# Fitting an antibody to ribosomal protein eL33A

The site in question on large ribosomal subunit protein eL33A mixes two kinds of chemistry. Aromatic and aliphatic side chains lie exposed across its strands and loops, with arginines and other charged residues close beside them. A binder has to cover the greasy parts while leaving each charge either a partner or access to water.

Here an antibody Fv takes on that problem in a ranked series of designs, each made from the current lead and compared with it. Nothing is measured in a lab: both the structures and the outcomes are computed predictions.

Target sequence: MAESHRLYVKGKHLSYQRSKRVNNPNVSLIKIEGVATPQDAQFYLGKRIAYVYRASKEVRGSKIRVMWGKVTRTHGNSGVVRATFRNNLPAKTFGASVRIFLYPSNI

Starting Fv: VH: QVQLQQWGAGLLKPSETLSLTCAVYGGSFRHAIYSWIRQPPGKGLEWIGEIHDDGQAYYNPSLKSRVTMSVDTSKNQFSLKVSSVTAADTAVYFCARLGIEETDEEVWGKGTTVTVSS VL: QSVLTQPPSASGTPGQRVSISCSGSSSDVRLVYVWWYQQLPGTAPKLLIFLNNRRPSGVPDRFSGSKSGTSASLAISGLRSEDEADYYCAAFGSGLPGPVFGTGTKVTVL

Predicted starting complex, target first:
Amino acid sequence: MAESHRLYVKGKHLSYQRSKRVNNPNVSLIKIEGVATPQDAQFYLGKRIAYVYRASKEVRGSKIRVMWGKVTRTHGNSGVVRATFRNNLPAKTFGASVRIFLYPSNI
Amino acid sequence: QVQLQQWGAGLLKPSETLSLTCAVYGGSFRHAIYSWIRQPPGKGLEWIGEIHDDGQAYYNPSLKSRVTMSVDTSKNQFSLKVSSVTAADTAVYFCARLGIEETDEEVWGKGTTVTVSS
Amino acid sequence: QSVLTQPPSASGTPGQRVSISCSGSSSDVRLVYVWWYQQLPGTAPKLLIFLNNRRPSGVPDRFSGSKSGTSASLAISGLRSEDEADYYCAAFGSGLPGPVFGTGTKVTVL
């Protein structure tokens, strides 16, 4: 299979972390493609994660914008992870693709 | 088609500081990961470190105390410094770029031979 | 430090299949995702395989990668004289900030 090279795996921004009926928008839940167990999710702890989007205006010659974050810990039993971003992802990005870079490793 | 050109002093004495620079042509300097990798003569590859799109740098723990990487976005360049060199730092040093967009390719410089003499 | 172990050499005649293994030296090195690089003499490494078994554009399909358990493999089918090179695997170990390269395998075409 011929593909463009990439150092990331794909994921989706599912939702914010919840405490009972209260959202915590500082913590985003991420589903990583091909990860179904907490054991497999452990590999991704500390990895950098990016939300990449295209804006209408150019900044420094590019319309591409990147919101950087990191994977902080496992969540639940289905391979979901928690991530924090330097600026919280907006709720309108639920269901949007994110990129989980395979390095750096955690701690 | 992104291309990398690299340069720097190739012959050093022990205790000097190795300084190498890599320039990016034919593409945006932003939205990429920039790395340095070295290869001692007749030996394998060793990752030195990288600097990410947001300026965050990461270094091989075995070299971290002696290594500094930096970027100069006004010149589309990134640099490596290795302090207090010894003969063990003799190697070919490569710079590399990986774009974070799906269509970007991994691009390597041609290498710079660095020799640490007597 | 963790290393990825490869055989030092492998050989074959033109048209044969050559396989190169890559394995962690201990349980601390997990082969979750593996890259393979080809290095022709006097040149920079060139990516052959990423994410275990995927080929970048421009890499012939006679190069294939696989991973099973704690071991990864690069296969070169239909061996050609231009395949004579050094081959390196790479992976990201748990707790390391960047890639760890394998020890390298020199492929000789007889």
């Amino acid at each position: 299979m011929a593909e463009s090279h990439r150092l990331y795996v794909k994921g989706k921004h599912l939702s914010y972390q919840r405490s009972k009926r209260v959202n915590n928008p500082n913590v985003s839940l991420i589903k990583i493609e091909g990860v179904a167990t907490p054991q497999d999710a452990q590999f991704y702890l500390g990895k950098r994660i990016a939300y990449v989007y295209r804006a209408s205006k150019e900044v420094r010659g590019s319309k591409i914008r990147v919101m950087w974050g990191k994977v902080t810990r496992t969540h639940g039993n289905s391979g979901v992870v928690r991530a924090t971003f330097r600026n919280n992802l907006p709720a309108k990005t639920f269901g949007a693709s994110v990129r989980i870079f395979l390095y750096p490793s955690n701690i | 088609q992104v291309q990398l050109q690299q340069w720097g002093a190739g012959l050093l004495k022990p205790s000097e500081t190795l300084s190498l620079t890599c320039a990016v042509y034919g593409g945006s300097f932003r939205h990429a990961i920039y790395s340095w990798i070295r290869q001692p003569p007749g030996k394998g590859l060793e990752w030195i470190g990288e600097i990410h799109d947001d300026g965050q740098a990461y270094y091989n723990p075995s070299l971290k105390s002696r290594v500094t990487m930096s970027v100069d976005t006004s010149k589309n360049q990134f640099s490596l410094k290795v302090s207090s060199v010894t003969a063990a730092d003799t190697a070919v040093y490569f710079c590399a770029r990986l774009g974070i967009e799906e269509t970007d390719e991994e691009v390597w410089g041609k290498g710079t031979t660095v020799t640490v003499s007597s | 430090q963790s290393v990825l172990t490869q055989p030092p050499s492998a050989s074959g005649t033109p048209g044969q299949r050559v396989s190169i293994s890559c394995s962690g030296s201990s349980s601390d090195v997990r082969l979750v995702y593996v890259w393979w690089y080809q290095q022709l003499p006097g040149t920079a490494p060139k990516l052959l395989i990423f994410l275990n078994n995927r080929r970048p554009s421009g890499v012939p399909d006679r190069f294939s990668g696989s991973k099973s358990g704690t071991s990864a493999s690069l296969a070169i089918s239909g061996l050609r004289s231009e395949d004579e090179a050094d081959y390196y695997c790479a992976a990201f170990g748990s707790g390391l900030p960047g890639p760890v390269f394998g020890t390298g395998t020199k492929v000789t075409v007889l």

Numbering runs sequentially along each chain and follows no antibody scheme. Binder residues are labelled heavy or light.

In the starting model, the heavy chain meets target W68 and F101 and the nearby arginines R48 and R86. The light chain covers target F43, Y44 and L102, along with the target's N-terminal stretch.

## 1. Light G95A and light L96F

These swaps add a methyl group and an aromatic ring to CDR-L3, where neither original residue keeps a steady contact with the target. Computed against the starting Fv, the pair is flat for binding, and the start remains the current lead.

Light A95 grazes target S105 and N106, while light F96 hydrogen bonds to S105 through its backbone, which needs no ring. Elsewhere, heavy E102 loses a backbone hydrogen bond to target S4, and light Y33 no longer rests against target Y44. The small gains and losses may cancel.

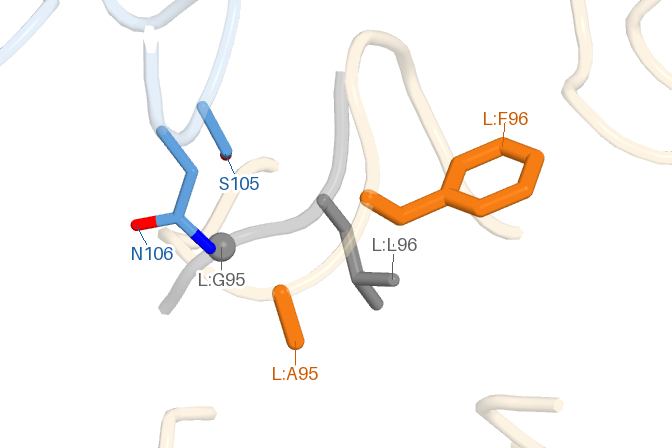
Light G95A and L96F near target S105 and N106, with old side chains in gray, new ones in orange and target residues in blue. The close-ups each come from a single predicted structure, whose polar contacts are dashed; the text goes by what most predictions agree on, which may be fewer bonds.

## 2. Heavy E101L

Heavy E101, in CDR-H3, makes only glancing contact with target I64 and R99. With leucine in its place, predicted binding improves, and this design becomes the current lead.

The leucine also sits lightly, brushing target V52, I64 and R99, so contacts alone explain little. One plausible reason is that a carboxylate is costly to strip of water beside a valine and an isoleucine, even with an arginine nearby. Leucine would avoid that cost.

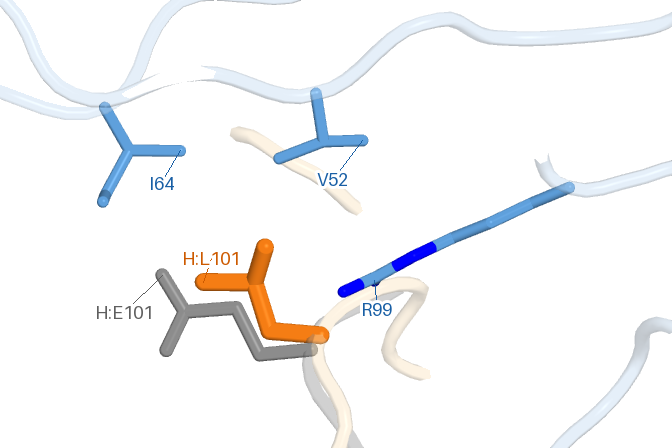
Heavy E101L beside target V52, I64 and R99.

## 3. Light F92A

The ring of light F92 in CDR-L3 lies against target F43, L102 and Y103, and alanine cuts it back to a methyl group. The predicted binding call is unchanged relative to the current lead, which keeps its phenylalanine.

Light A92 retains only target F43, and contacts from heavy E50 to target Y103 and light Y33 to target Y44 drop out. Meanwhile heavy D54, Q56 and I100 gain contact with target W68, R48 and V66, respectively. These adjustments may make up for the missing ring.

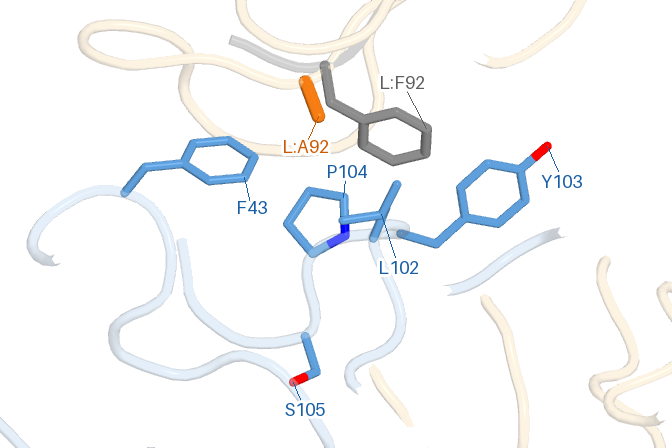
Light F92A with target F43, L102, Y103, P104 and S105.

## 4. Heavy R30S

Heavy R30 in CDR-H1 leans against target R60, bringing two positive charges close together. With serine here, modelled binding comes out about equal to the current lead, so the arginine stays.

The serine hardly reaches target R60. Removing a like charge should ease repulsion, but the contact goes with it. Either those effects balance, or both are small to begin with.

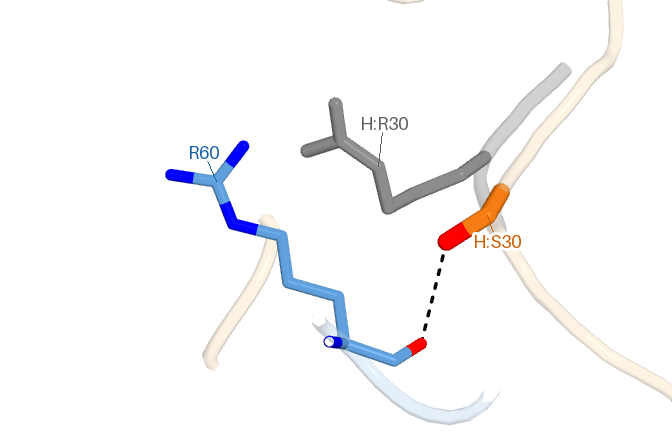
Heavy R30S next to target R60.

## 5. Heavy Y58E

In CDR-H2, heavy Y58 rests on target P104. Against the current lead, the Y58E variant loses on predicted affinity and is set aside.

The glutamate forms a hydrogen bond to target N106, and heavy L98 picks up target Y103, but the proline contact is gone. Aromatic faces pair well with proline rings, whereas a surface hydrogen bond must compete with water. The new bond is probably too little compensation.

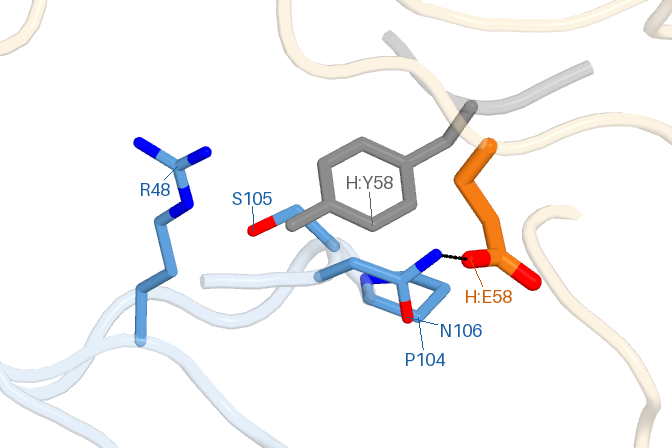
Heavy Y58E among target R48, P104, S105 and N106.

## 6. Heavy D54E

Heavy D54, also in CDR-H2, forms salt bridges with target R48 and R86. Glutamate carries the same charge one methylene farther out. Following this swap, the target is expected to be bound about as well as by the current lead, which stays in place.

Heavy E54 gives up the salt bridges and merely skims target R48, while heavy W47 gains contact with target S105. The bridges may be worth less than they appear, perhaps because the separated charges are nearly as well served by water.

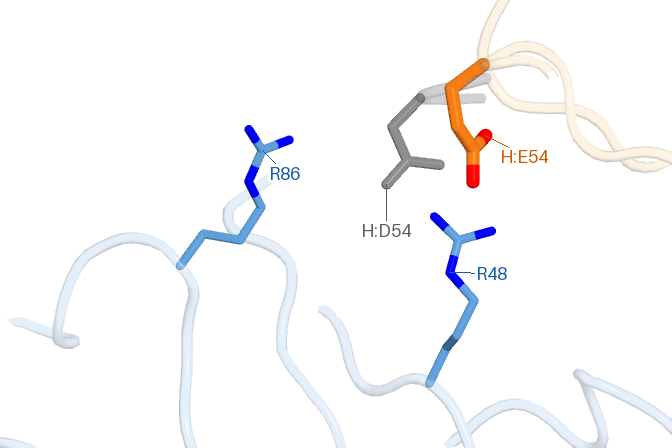
Heavy D54E facing target R48 and R86.

## 7. Light R55N

Light R55 in CDR-L2 touches target M1 and shares a backbone-to-backbone hydrogen bond with target E3. The computed effect of asparagine here is flat for binding, and the swap is not carried forward.

The backbone bond survives, while the contact with target M1 disappears, as does heavy H52's packing against target R48. A chain's first residue is often mobile, so touching it may add little. This position seems to contribute mainly through its backbone.

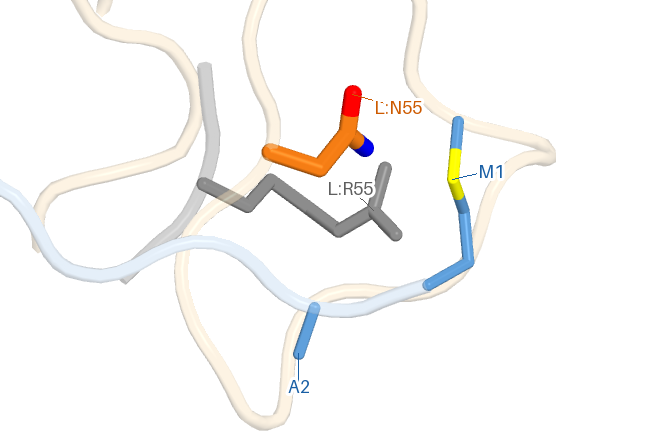
Light R55N near target M1 and A2.

## 8. Heavy I33P

Heavy I33 in CDR-H1 sits against target Y103 in the current lead. With proline there, predicted binding weakens sharply, and the isoleucine is kept.

The prediction does not settle on a reliable placement for this design, so there are no new contacts to interpret. Proline lacks a backbone NH and restricts the angles the chain can adopt. It may distort CDR-H1, which would cost more than one side chain's contact.

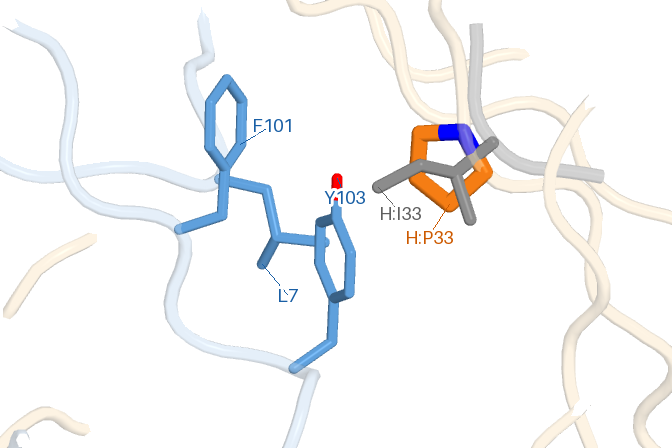
Heavy I33P with target L7, F101 and Y103.

## 9. Heavy H52W

Heavy H52 in CDR-H2 lies against target R48 and hydrogen bonds to it. Tryptophan replaces its small ring with a larger, fused one. The predicted binding call is improved, and H52W joins heavy E101L in the current lead.

The hydrogen bond goes, but heavy W52 stays against target R48 and also reaches W68, F101 and Y103. Heavy Q56 gains contact with target R48 too. The indole probably suits this spot because its broad face can accommodate an arginine while covering the neighbouring aromatics.

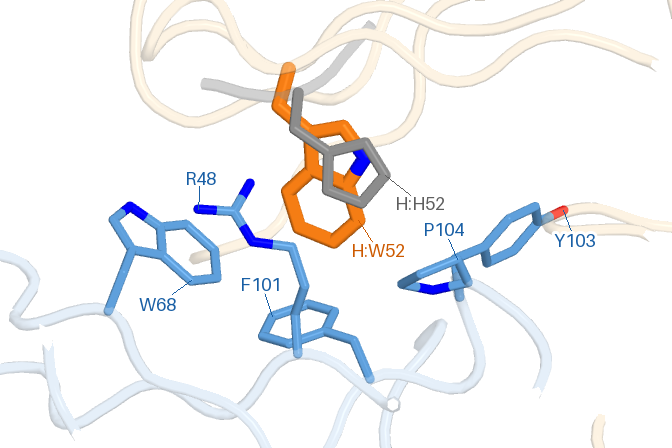
Heavy H52W among target R48, W68, F101, Y103 and P104.

## 10. Light L51Y and light F92K

Light L51 in CDR-L2 contacts target R6, and light F92 in CDR-L3 now meets target F43, L102, Y103 and S105. With tyrosine and lysine in their places, computed binding comes out weaker than for the current lead. Neither swap is kept.

The Fv shifts on the target. Light Y51 only brushes target V9 and L102, while light K92 keeps F43 but brings its charge close to target K47. Light W35 loses its hold on target H5 and L102, and heavy E106 also leaves H5, though heavy W47 gains target S105. Repulsion from the lysine, the bulk of the tyrosine, or both could be responsible; this design cannot separate them.

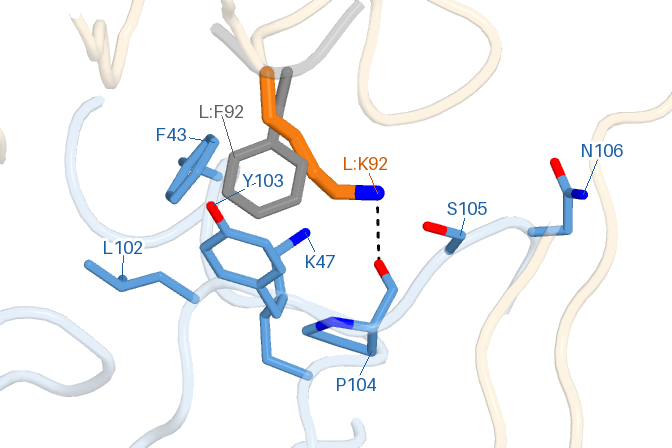
Light F92K with target F43, K47, L102, Y103 and neighbouring residues.

## 11. Light Y33D

Light Y33 in CDR-L1 covers target V9, F43, Y44 and L102, and hydrogen bonds to Y44. Against the current lead, the aspartate variant loses on modelled affinity and is dropped.

Light D33 keeps only target L102. Light W35 loses its hydrogen bond to target H5, although light F50 gains contact with target R6. The likely problem is a charge placed beside a largely nonpolar patch, with little to replace the lost ring contacts.

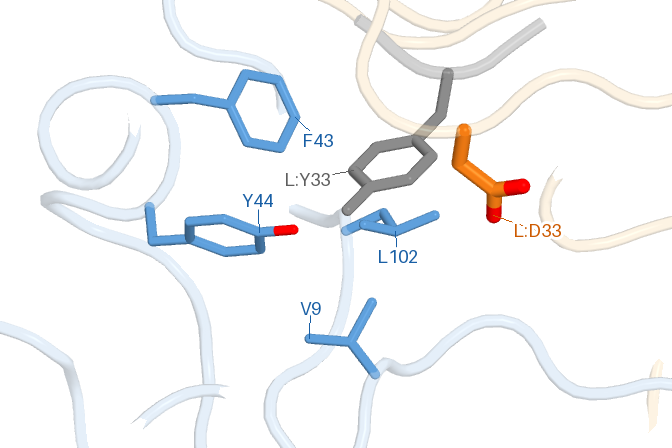
Light Y33D beside target V9, F43, Y44 and L102.

## 12. Light Y33A and light S94F

The same tyrosine, lying over target V9, F43, Y44 and L102, now becomes alanine. In CDR-L3, light S94, which has no lasting target contact, becomes phenylalanine. Following these swaps, the target is predicted to be bound better than by the current lead, and both are carried forward.

Light A33 just reaches target L102, while light F94 settles against D40, Q42 and F43 on the target's helix. Light F50 gains target R6. Heavy Q56 and Y58 lose contact with target R48, and heavy R30 loses a hydrogen bond to the backbone of target V59.

In effect, an aromatic ring moves from one loop to another while staying beside target F43. The new helix contacts may outweigh those surrendered, and alanine adds no charge to the nonpolar patch. Neither swap is tested alone, so the credit belongs to the pair.

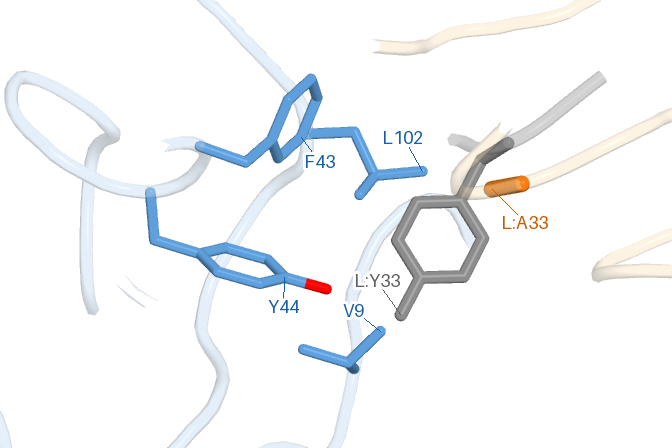
Light Y33A beside target V9, F43, Y44 and L102.

## 13. Heavy W52I

Heavy W52 spans target R48, W68, F101 and Y103. Isoleucine is also hydrophobic, but smaller and branched. Computed against the current lead, the swap is negative for binding, and tryptophan stays.

Heavy I52 touches only target R48. A new backbone hydrogen bond between light P97 and target N106 apparently cannot make up the difference. Since histidine also ranks below tryptophan, the advantage here probably comes from a large, flat surface that reaches the target's aromatics.

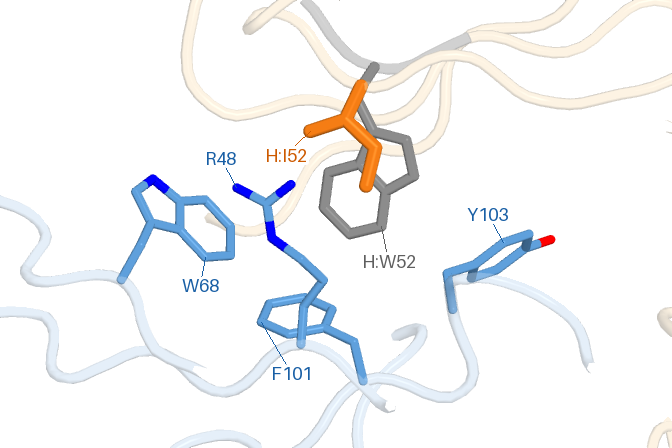
Heavy W52I among target R48, W68, F101 and Y103.

## 14. Heavy L98W

Heavy L98, at the start of CDR-H3, rests against target L7. With the much larger tryptophan, predicted binding holds steady, and the current lead is unchanged.

Heavy W98 keeps target L7 and adds Y103. The extra contact brings no clear benefit, perhaps because other binder residues, including heavy W52, already cover that tyrosine.

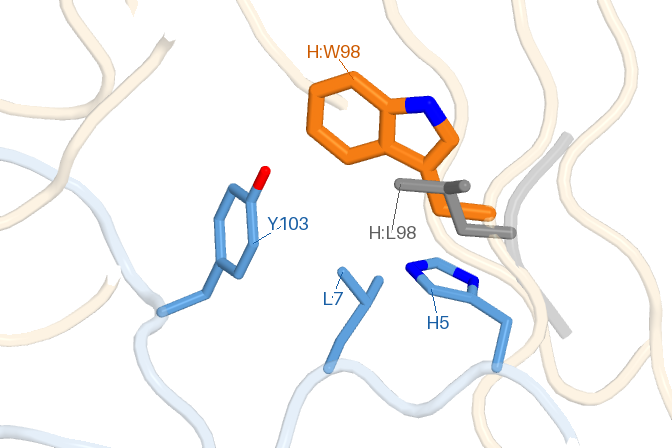
Heavy L98W near target H5, L7 and Y103.

## 15. Heavy L98V

This design shortens the same leucine, the partner of target L7, to valine. Modelled binding comes out about equal to the current lead, so leucine remains.

Heavy V98 contacts target H5 and L7. Valine, leucine and tryptophan all reach L7 and rank alike, suggesting that this position accepts nonpolar side chains of quite different sizes.

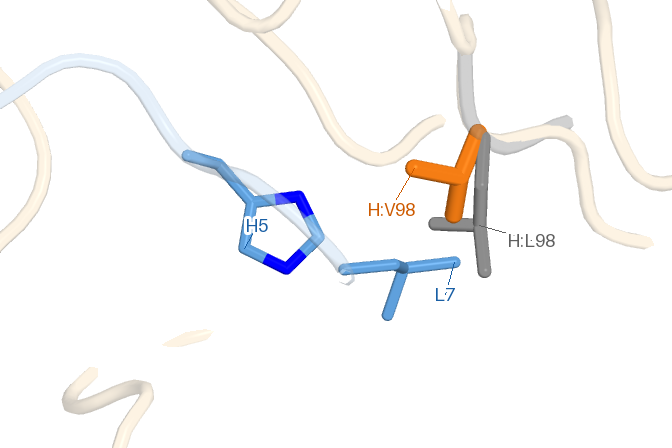
Heavy L98V near target H5 and L7.

## The top-ranked design

Design 12 is the best of the series, carrying heavy H52W and E101L with light Y33A and S94F. Its predicted binding is far better than the start's, and its interface is modelled with confidence.

Final sequence: VH: QVQLQQWGAGLLKPSETLSLTCAVYGGSFRHAIYSWIRQPPGKGLEWIGEIWDDGQAYYNPSLKSRVTMSVDTSKNQFSLKVSSVTAADTAVYFCARLGILETDEEVWGKGTTVTVSS VL: QSVLTQPPSASGTPGQRVSISCSGSSSDVRLVAVWWYQQLPGTAPKLLIFLNNRRPSGVPDRFSGSKSGTSASLAISGLRSEDEADYYCAAFGFGLPGPVFGTGTKVTVL

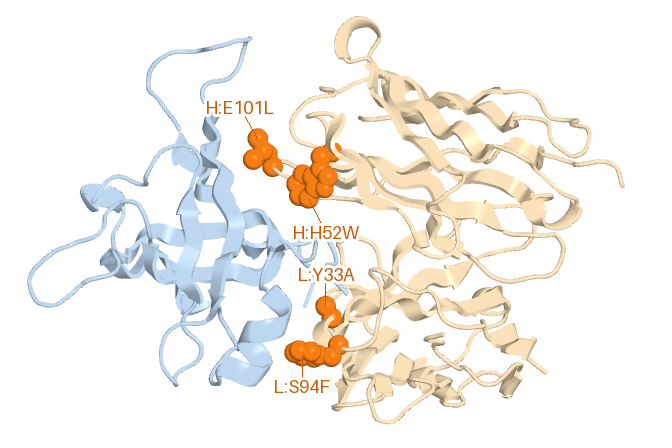
The whole final complex, with the target in pale blue, the binder in pale orange and the side chains that differ from the start as orange spheres.

## What eL33A wants from a binder

On the heavy chain, the predictions favor a broad aromatic at position 52, spanning target R48, W68, F101 and Y103. They prefer tyrosine to glutamate at heavy 58, against target P104, and leucine to glutamate at heavy 101, which rests on target I64 in the final model. On the light chain, they favor phenylalanine at 94 against the target's helix, paired with alanine at 33.

Other contacts support the modelled interface but are never varied. Heavy I100 covers target W68 and F101, light W35 and F50 hold the target's N-terminal stretch, and light R30 and R54 form salt bridges with target D40 and E3, respectively.

Some positions leave room for choice. Heavy 98 takes small or large nonpolar residues, and heavy R30S, heavy D54E, light R55N and light F92A each leave predicted binding about where it was.

The predictions argue most strongly against proline at heavy 33. They also disfavor aspartate at light 33, a smaller side chain at heavy 52, and the combination of light L51Y and F92K. Overall, they favor covering the target's nonpolar patches with well-placed rings and aliphatic groups, and keeping acidic side chains off those patches.